A minibinder against a Leptospira response regulatory domain

The target is a response regulatory domain-containing protein from Leptospira.

Target sequence: MKVLVLDSGATVRKIISSFFPSEDFQIVEAATAKEGLDLAFQESFDLITIGMVLPDADGFSVCKIIRGSLRDKKSSACKDSKIYLITSGDIDSNRDKAIEFGFDGIYPKPSGIEEFKAVIEKIIELAYGQENTTHVVSQDHKKIAIVDDSELNLLLLGKILKKNGFQVQAFTEGKKALEFLLSTDMEISHIFTDWVMPDFSGEEFVEAMRKQNRFDSIPIAVITGLEENEGISISKLPKNVQILHKPYSERSILEYIQKN

Starting binder sequence: SIEEELEPLVRELRELLENFDPDDPESLREINRIYRELVDLFLEHYDELSPEVKFKVMRVAGYYERKMRRLRRERRRRRQ

Folding the sequences together gives this model.
């Protein structure tokens, strides 16, 4: 099995390469689009990982060239290879483009060594798993709705969630959030809502969500300040609804999502 | 420190919000400029901030948002 690892970061390339068992895999690294393309037209690779930002091109251009360009009147030997984009960028804004340009999947660039290991193990499973080798796997695994009438609060929570690989649907109004959820086929894994909002409160929003049996399984976190807690009784909250206090930390948000 | 950069912006924004002329475009431009700088630093450095500074920034930002929301409502009524 031959793997081409194309990323501008030497540390990233070494980490990615270290997770392929050396007995079963031959790893070739490239730091630039030119190096990666030269290799992809000279050799056959079973798997290619590409970083989004390269010194001399973007990763989309590299994938497009491998899929469709000719050198010396020949297609690349990697034309039908499994090609994955690994990016620190926004998965939502890049998903459609990654599919259009011919990637088999898009994954967030993890922040730690163990997360990198998990991403690489998943890519190996998808590329060499018999049932998954014919599928385009572009997975945002979790789509999260956030509801708050404060633009700063939406920007802050949205930034935390997107930084950690989640897709975010943000609403300044509970009624609009409800209308979207009632009309969409999108699977929402978690909801974060403020409790005190003008016109349509977080309480009204939670009650409306729990009137719809299909949403009962979606965990709802009520984000509230200490002063805003006075109207909330824990014993009166519907099932699968919890309170998170302001100011929250990135860790507390991620721990909530992990546990629920 | 980033907290030493944020504290003056919080103080200045609060003072301007209390004292600005809502019919003076220059006053609104200055408030919006300081608010944007405050928000950019806050979002960039959020994980480094103490709970006290987080509360202070969020409080003045809420004040800004309420003031701007009220101003927009008043301008709509004047056009009618």
């Amino acid at each position: 099995m031959k793997v081409l690892v194309l990323d501008s970061g030497a540390t990233v390339r070494k980490i990615i390469s270290s997770f392929f068992p050396s007995e079963d895999f031959q790893i070739v690294e490239a730091a630039t689009a030119k190096e990666g393309l030269d290799l992809a037209f000279q050799e056959s690779f079973d798997l290619i990982t590409i970083g989004m930002v390269l010194p001399d091109a973007d990763g989309f251009s590299v994938c497009k060239i491998i899929r469709g360009s000719l050198r010396d009147k020949k297609s690349s030997a990697c034309k039908d290879s499994k090609i994955y984009l690994i990016t620190s960028g926004d998965i939502d804004s890049n998903r459609d483009k990654a599919i259009e340009f011919g990637f088999d999947g898009i994954y967030p660039k993890p922040s730690g060594i163990e997360e990198f290991k998990a991403v690489i193990e998943k890519i190996i499973e998808l590329a060499y798993g018999q049932e998954n080798t014919t599928h385009v796997v572009s997975q945002d695994h979790k789509k999260i709705a956030i509801v708050d009438d404060s633009e700063l609060n939406l920007l802050l929570l949205g930034k935390i969630l997107k930084k950690n690989g989640f897709q975010v649907q943000a609403f300044t109004e509970g009624k609009k959030a409800l209308e979207f959820l009632l009309s969409t086929d999108m699977e929402i894994s978690h909801i974060f809502t403020d409790w005190v909002m003008p016109d349509f409160s977080g309480e009204e929003f939670v009650e409306a969500m729990r009137k719809q049996n299909r949403f009962d399984s979606i965990p709802i976190a009520v984000i509230t300040g200490l002063e805003e807690n006075e109207g909330i009784s824990i014993s009166k909250l519907p099932k699968n609804v919890q309170i998170l206090h302001k100011p929250y930390s990135e860790r507390s948000i991620l721990e909530y999502i992990q546990k629920n | 420190s980033i907290e030493e950069e944020l504290e003056p912006l919080v103080r200045e924004l609060r003072e301007l919000l209390e004292n600005f002329d809502p019919d003076d475009p220059e006053s609104l431009r200055e408030i919006n400029r300081i608010y944007r700088e405050l928000v950019d630093l806050f979002l960039e450095h959020y994980d480094e901030l103490s709970p006290e500074v987080k509360f202070k920034v969020m409080r003045v930002a809420g004040y800004y948002e309420r003031k701007m929301r009220r101003l927009r409502r008043e301008r709509r009524r004047r056009r009618q």

All structures and effects on binding described here are computed predictions, not experimental measurements.

F42M, compared with the starting design, is predicted to roughly preserve affinity for the target. F42, on the binder's second helix, rests against the target's helical residues L152 and L156, and methionine reaches the same leucines. On the binder's third helix, M58 gains contact with target P247 and Y248, and A61 with L152. A flexible nonpolar chain apparently serves here about as well as an aromatic ring. With no clear gain, the starting design remains the incumbent, the best design so far and the basis for the next variant.

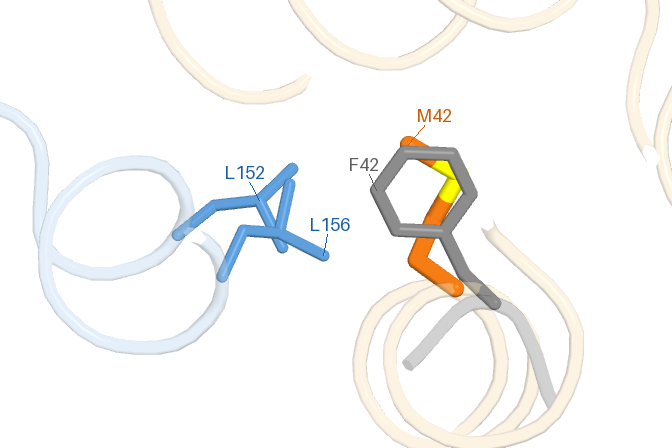
F42M beside target L152 and L156, with the old side chain in gray, the new one in orange and the target's residues in blue. Only one of the repeated predictions is pictured each time, with dashes for its possible hydrogen bonds; the text follows the consensus of the predictions, so the two can differ.

With E65D, binding is expected to decrease relative to the incumbent. E65, on the binder's third helix, lies against target S150 and hydrogen bonds both to it and to the backbone of E151 and L152. Aspartate keeps the bonds to S150 and E151 but loses the one to L152, along with the close fit against S150, and its charge sits near the acidic E151. Although binder A61 moves against L152, the shorter side chain seems unable to serve the whole site where the target's loop enters a helix. E65 stays.

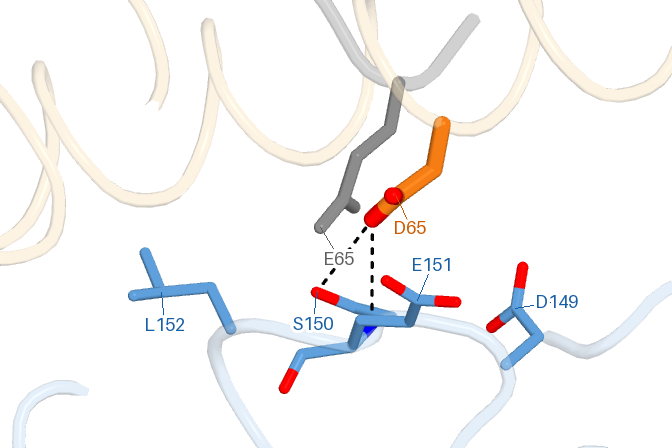
E65D with target D149, S150, E151 and L152.

The L43M + D47F variant shows much poorer predicted binding. Both positions are on the binder's second helix. In the incumbent, L43 nestles among target L152, L155 and L156, while D47 forms a salt bridge with K163 and lies near the like charge of E250. The variant cannot be placed reliably on the target, so its new contacts are unknown. Reshaping the leucine or removing the salt bridge could each be costly, and the two effects cannot be separated. Neither replacement is kept.

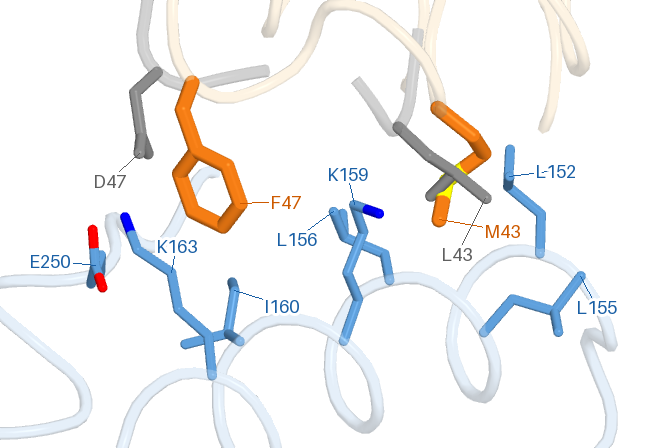
L43M + D47F with target L152, L155, L156, K159, I160, K163 and E250.

Modelled binding with L43Y worsens sharply. No dependable arrangement of the complex emerges, and this time a single replacement is responsible. Tyrosine puts a broad, rigid ring and a hydroxyl where leucine meets target L152, L155 and L156. The likely lesson is that this patch is selective about shape and does not simply reward more bulk. L43 is retained.

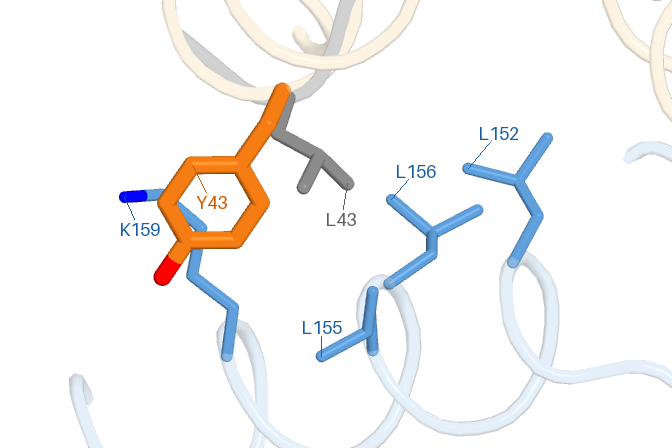
L43Y, laid onto the incumbent's pose, with target L152, L155, L156 and K159.

Y46F + A61G, when placed in the incumbent, shifts predicted binding very unfavorably. Y46, on the binder's second helix, leans on target L156 and hydrogen bonds to the backbone of Y248, while A61 only grazes L152. Phenylalanine lacks the hydroxyl for that bond, and glycine tends to destabilize a helix. Either could matter, but the variant's position on the target is too uncertain to tell. Both are set aside.

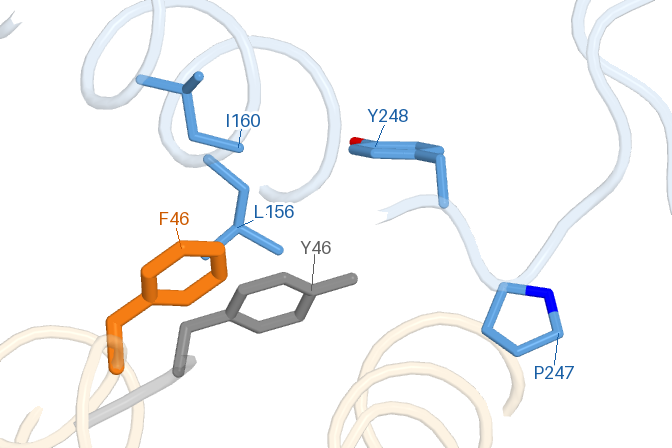
Y46F with target L156, I160, P247 and Y248.

L43V + K54R yields a binder that is expected to grip the target far less firmly than the incumbent does. Valine is shorter than leucine and less suited to a helix, so it may fit the target's leucine patch poorly. K54, on the binder's third helix, lies against target P247, and arginine keeps its charge while adding a wider tip. Conservative as both replacements look, they leave no convincing model of the complex, and the loss cannot be assigned to either. The incumbent stands.

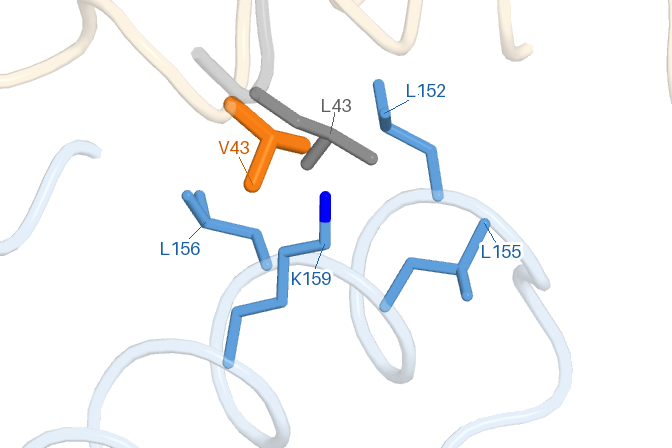
L43V with target L152, L155, L156 and K159.

Y46Q + A61E, compared with the incumbent, is predicted to reduce affinity for the target. The binder settles in a different pose. Q46 still hydrogen bonds to the backbone of target Y248, but it lies against S249 and gives up the tyrosine's contact with L156. E61 rests on target K246, whereas alanine brushed L152. Both positions thus leave the target's leucines, which suggests that preserving the hydrogen bond is not enough. The pair is not carried forward.

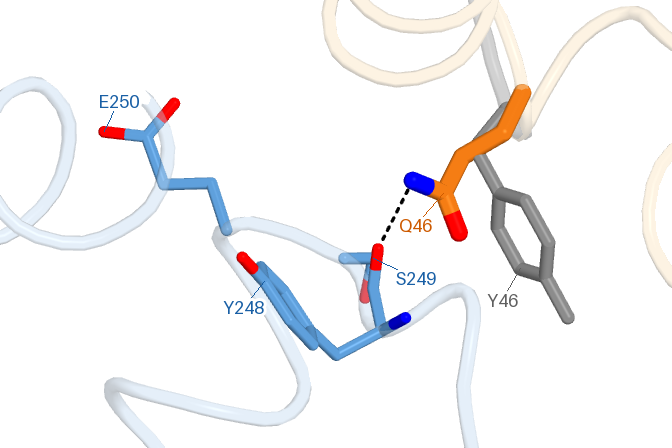
Y46Q with target Y248, S249 and E250, the old binder laid onto the new pose.

Once Y46M + K54V + A61V is introduced, binding is expected to fall far below that of the incumbent. Methionine cannot reproduce the tyrosine's hydrogen bond to target Y248. The valines bring branched side chains into the binder's third helix, shortening the residue beside target P247 and enlarging the one beside L152. These are only possible causes, since the variant finds no well-defined place on the target. All three are dropped.

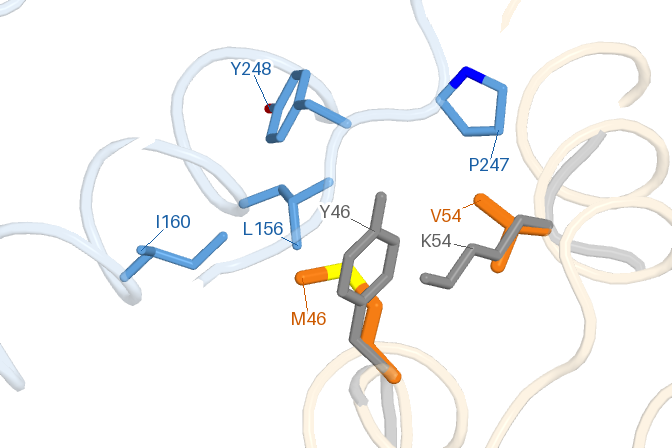
Y46M + K54V, laid onto the incumbent's pose, with target L156, I160, P247 and Y248.

The E65F variant shows far poorer computed binding. The phenyl ring can accept none of the hydrogen bonds that glutamate makes with target S150 and the backbone of E151 and L152, and the complex becomes uncertain as a whole. Taken with the milder loss from aspartate, this suggests that the site needs a hydrogen bond acceptor and prefers one with glutamate's reach. E65 again stays.

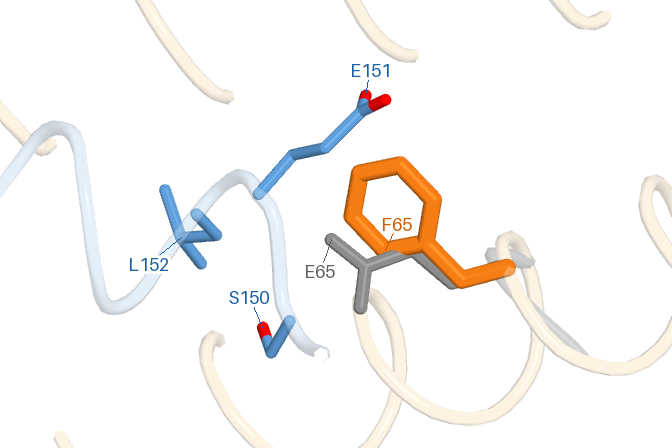
E65F, laid onto the incumbent's pose, with target S150, E151 and L152.

Predicted binding with L43E + F55V + R69V worsens greatly. The variant places a charge at the target's leucine patch, shrinks the third-helix residue that covers target P247, and removes the arginine that pairs with target D149. No trustworthy structure of the complex results. Burying a carboxylate among leucines is generally costly, but its share of this loss is unknown. The incumbent is unchanged.

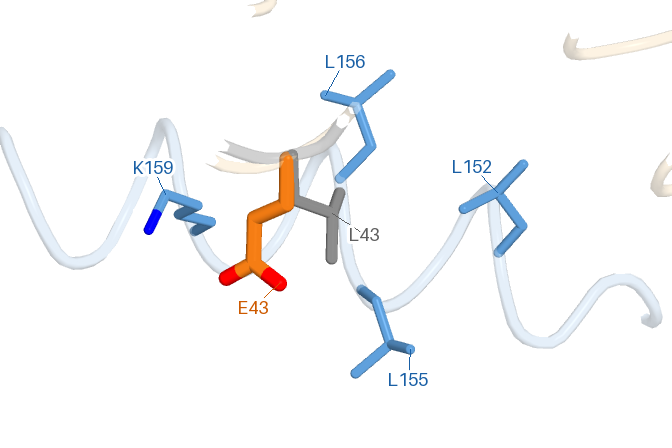
L43E, laid onto the incumbent's pose, with target L152, L155, L156 and K159.

Y46M + R69S, placed in the incumbent, gives a large unfavorable shift in modelled binding. Methionine forgoes the hydrogen bond to target Y248, and serine has neither the charge nor the length for a salt bridge with D149. Losing polar anchors on both helices may explain why the binder cannot be positioned with confidence, though neither change is tested alone. Y46 and R69 remain.

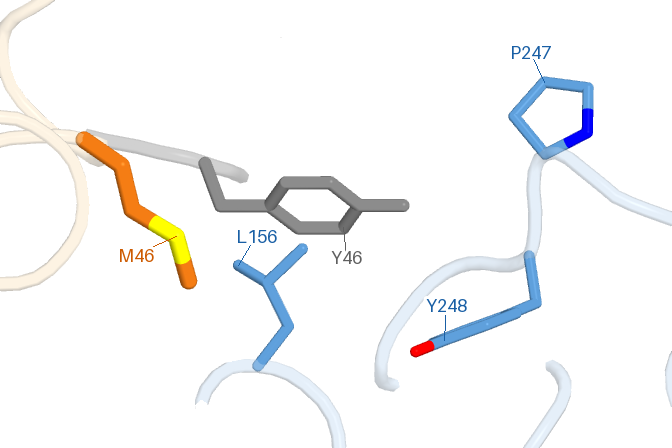
Y46M with target L156, P247 and Y248.

G62R yields a binder that is predicted to grip the target more firmly than the incumbent does. G62, on the binder's third helix, makes no lasting contact with the target. Arginine spans the gap and forms a salt bridge with D149, in an acidic region that also includes D148 and D194. The added charge pairing is the probable source of the gain, and replacing glycine may also steady the helix. This variant becomes the incumbent.

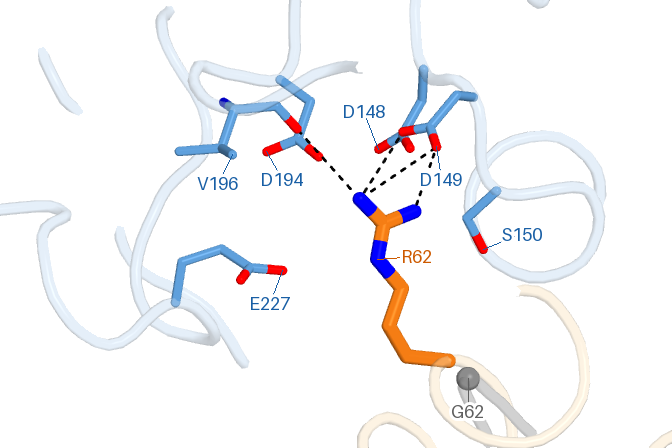
G62R with target D148, D149, S150, D194, V196 and E227.

E37V + P51D + F55L, compared with the new incumbent, is predicted to enhance affinity for the target. Position 37, on the binder's second helix, has no consistent target contact before or after. On the third helix, P51 only skims target P247, whereas D51 rests against it. F55, which in this incumbent lies on target L226, gives way to a leucine that sits against K246 and P247. Binder R62 also gains salt bridges with target D148 and D194, though it comes near the positive K246. A better seating of the third helix may account for the gain, but no one replacement can be credited. All three are carried forward.

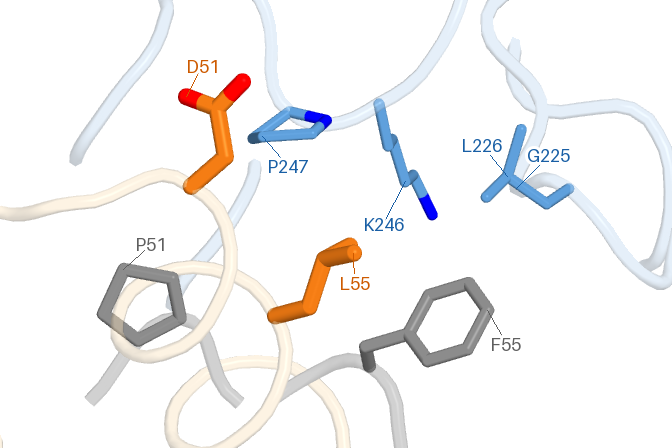
P51D + F55L with target G225, L226, K246 and P247.

With L43F + L55D + E65Q, binding is expected to decrease steeply relative to the incumbent. Phenylalanine puts a ring at the target's leucine patch, where L43 now also hydrogen bonds through its backbone to target K159. Aspartate replaces the nonpolar contact with target K246 and P247. Glutamine removes a like charge near target E151, but accepts backbone hydrogen bonds less strongly than glutamate. The binding mode is left unresolved, as is each replacement's role, and none is kept.

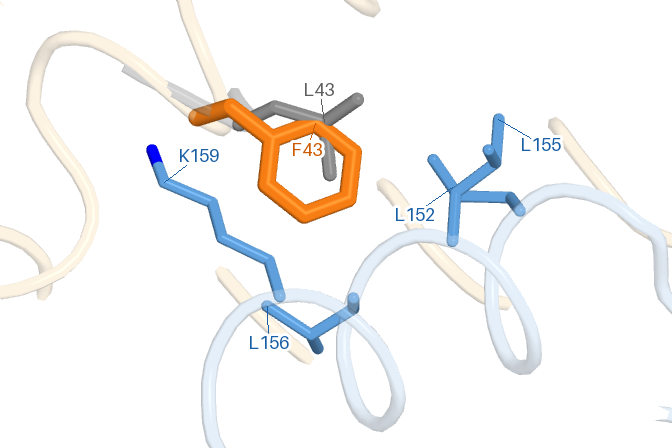
L43F, laid onto the incumbent's pose, with target L152, L155, L156 and K159.

The V39A + D47E variant shows better predicted binding. On the binder's second helix, V39 lies against target L152, which alanine barely reaches. D47, by now without its salt bridge to target K163, sits near the like charge of E250. The longer glutamate remains near that charge but adds a hydrogen bond to the backbone of E250. Elsewhere, binder R59 loses a salt bridge with target E227. The new bond and alanine's preference for helices may outweigh these losses, though the contacts alone do not settle the matter. Both replacements are kept.

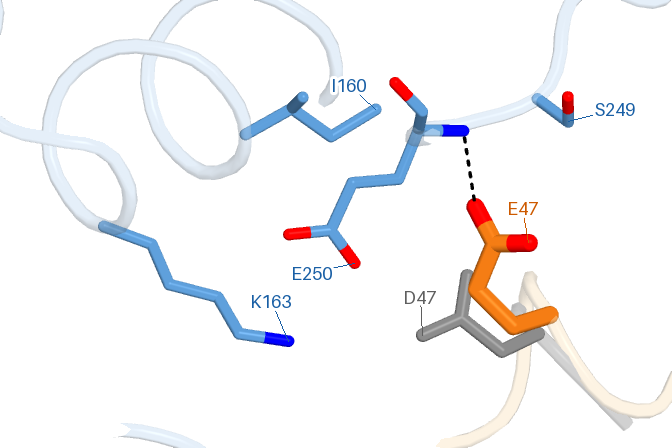
D47E with target I160, K163, S249 and E250.

This variant is the best overall. It carries E37V + V39A + D47E + P51D + F55L + G62R, has a confidently modelled interface, and is predicted to bind far better than the starting design.

Final binder sequence: SIEEELEPLVRELRELLENFDPDDPESLREINRIYRVLADLFLEHYEELSDEVKLKVMRVARYYERKMRRLRRERRRRRQ

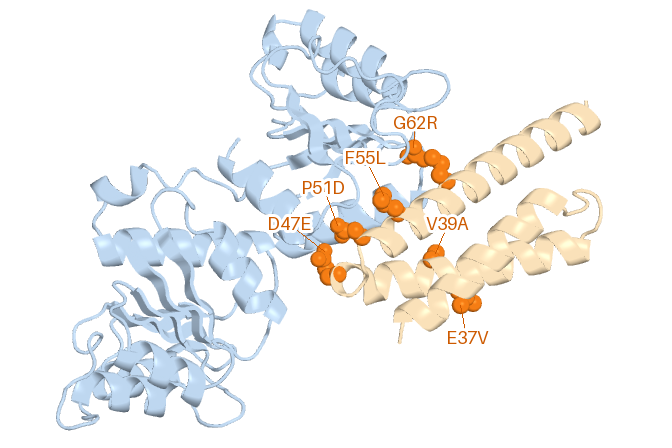
The whole final complex, with the target in pale blue, the binder in pale orange and the side chains that differ from the start as orange spheres.

The predictions favor a binder that covers the target's L152, L155 and L156 with well-fitted nonpolar side chains. Leucine is preferred at binder position 43, and phenylalanine or methionine serves at 42. Tyrosine at 46 combines contact with L156 and a hydrogen bond to the Y248 backbone, although it was only ever replaced alongside other residues. Binder D51, K54, L55 and M58 cover the target's loop from K246 to Y248, and glutamate at 47 reaches the backbone of E250.

On the polar side, the predictions favor glutamate at 65, to accept hydrogen bonds from target S150 through L152, and arginines facing the target's aspartates. In the final model, binder R62 pairs with D194, R66 and R69 with D149, and R73 with D199, with the benefit isolated only for R62. The changes most clearly to avoid are tyrosine at 43 and a shortened or nonpolar side chain at 65. More tentatively, any departure from L43, Y46 or R69, or from alanine at 61, is a risk, since every variant that makes one is predicted to bind less well.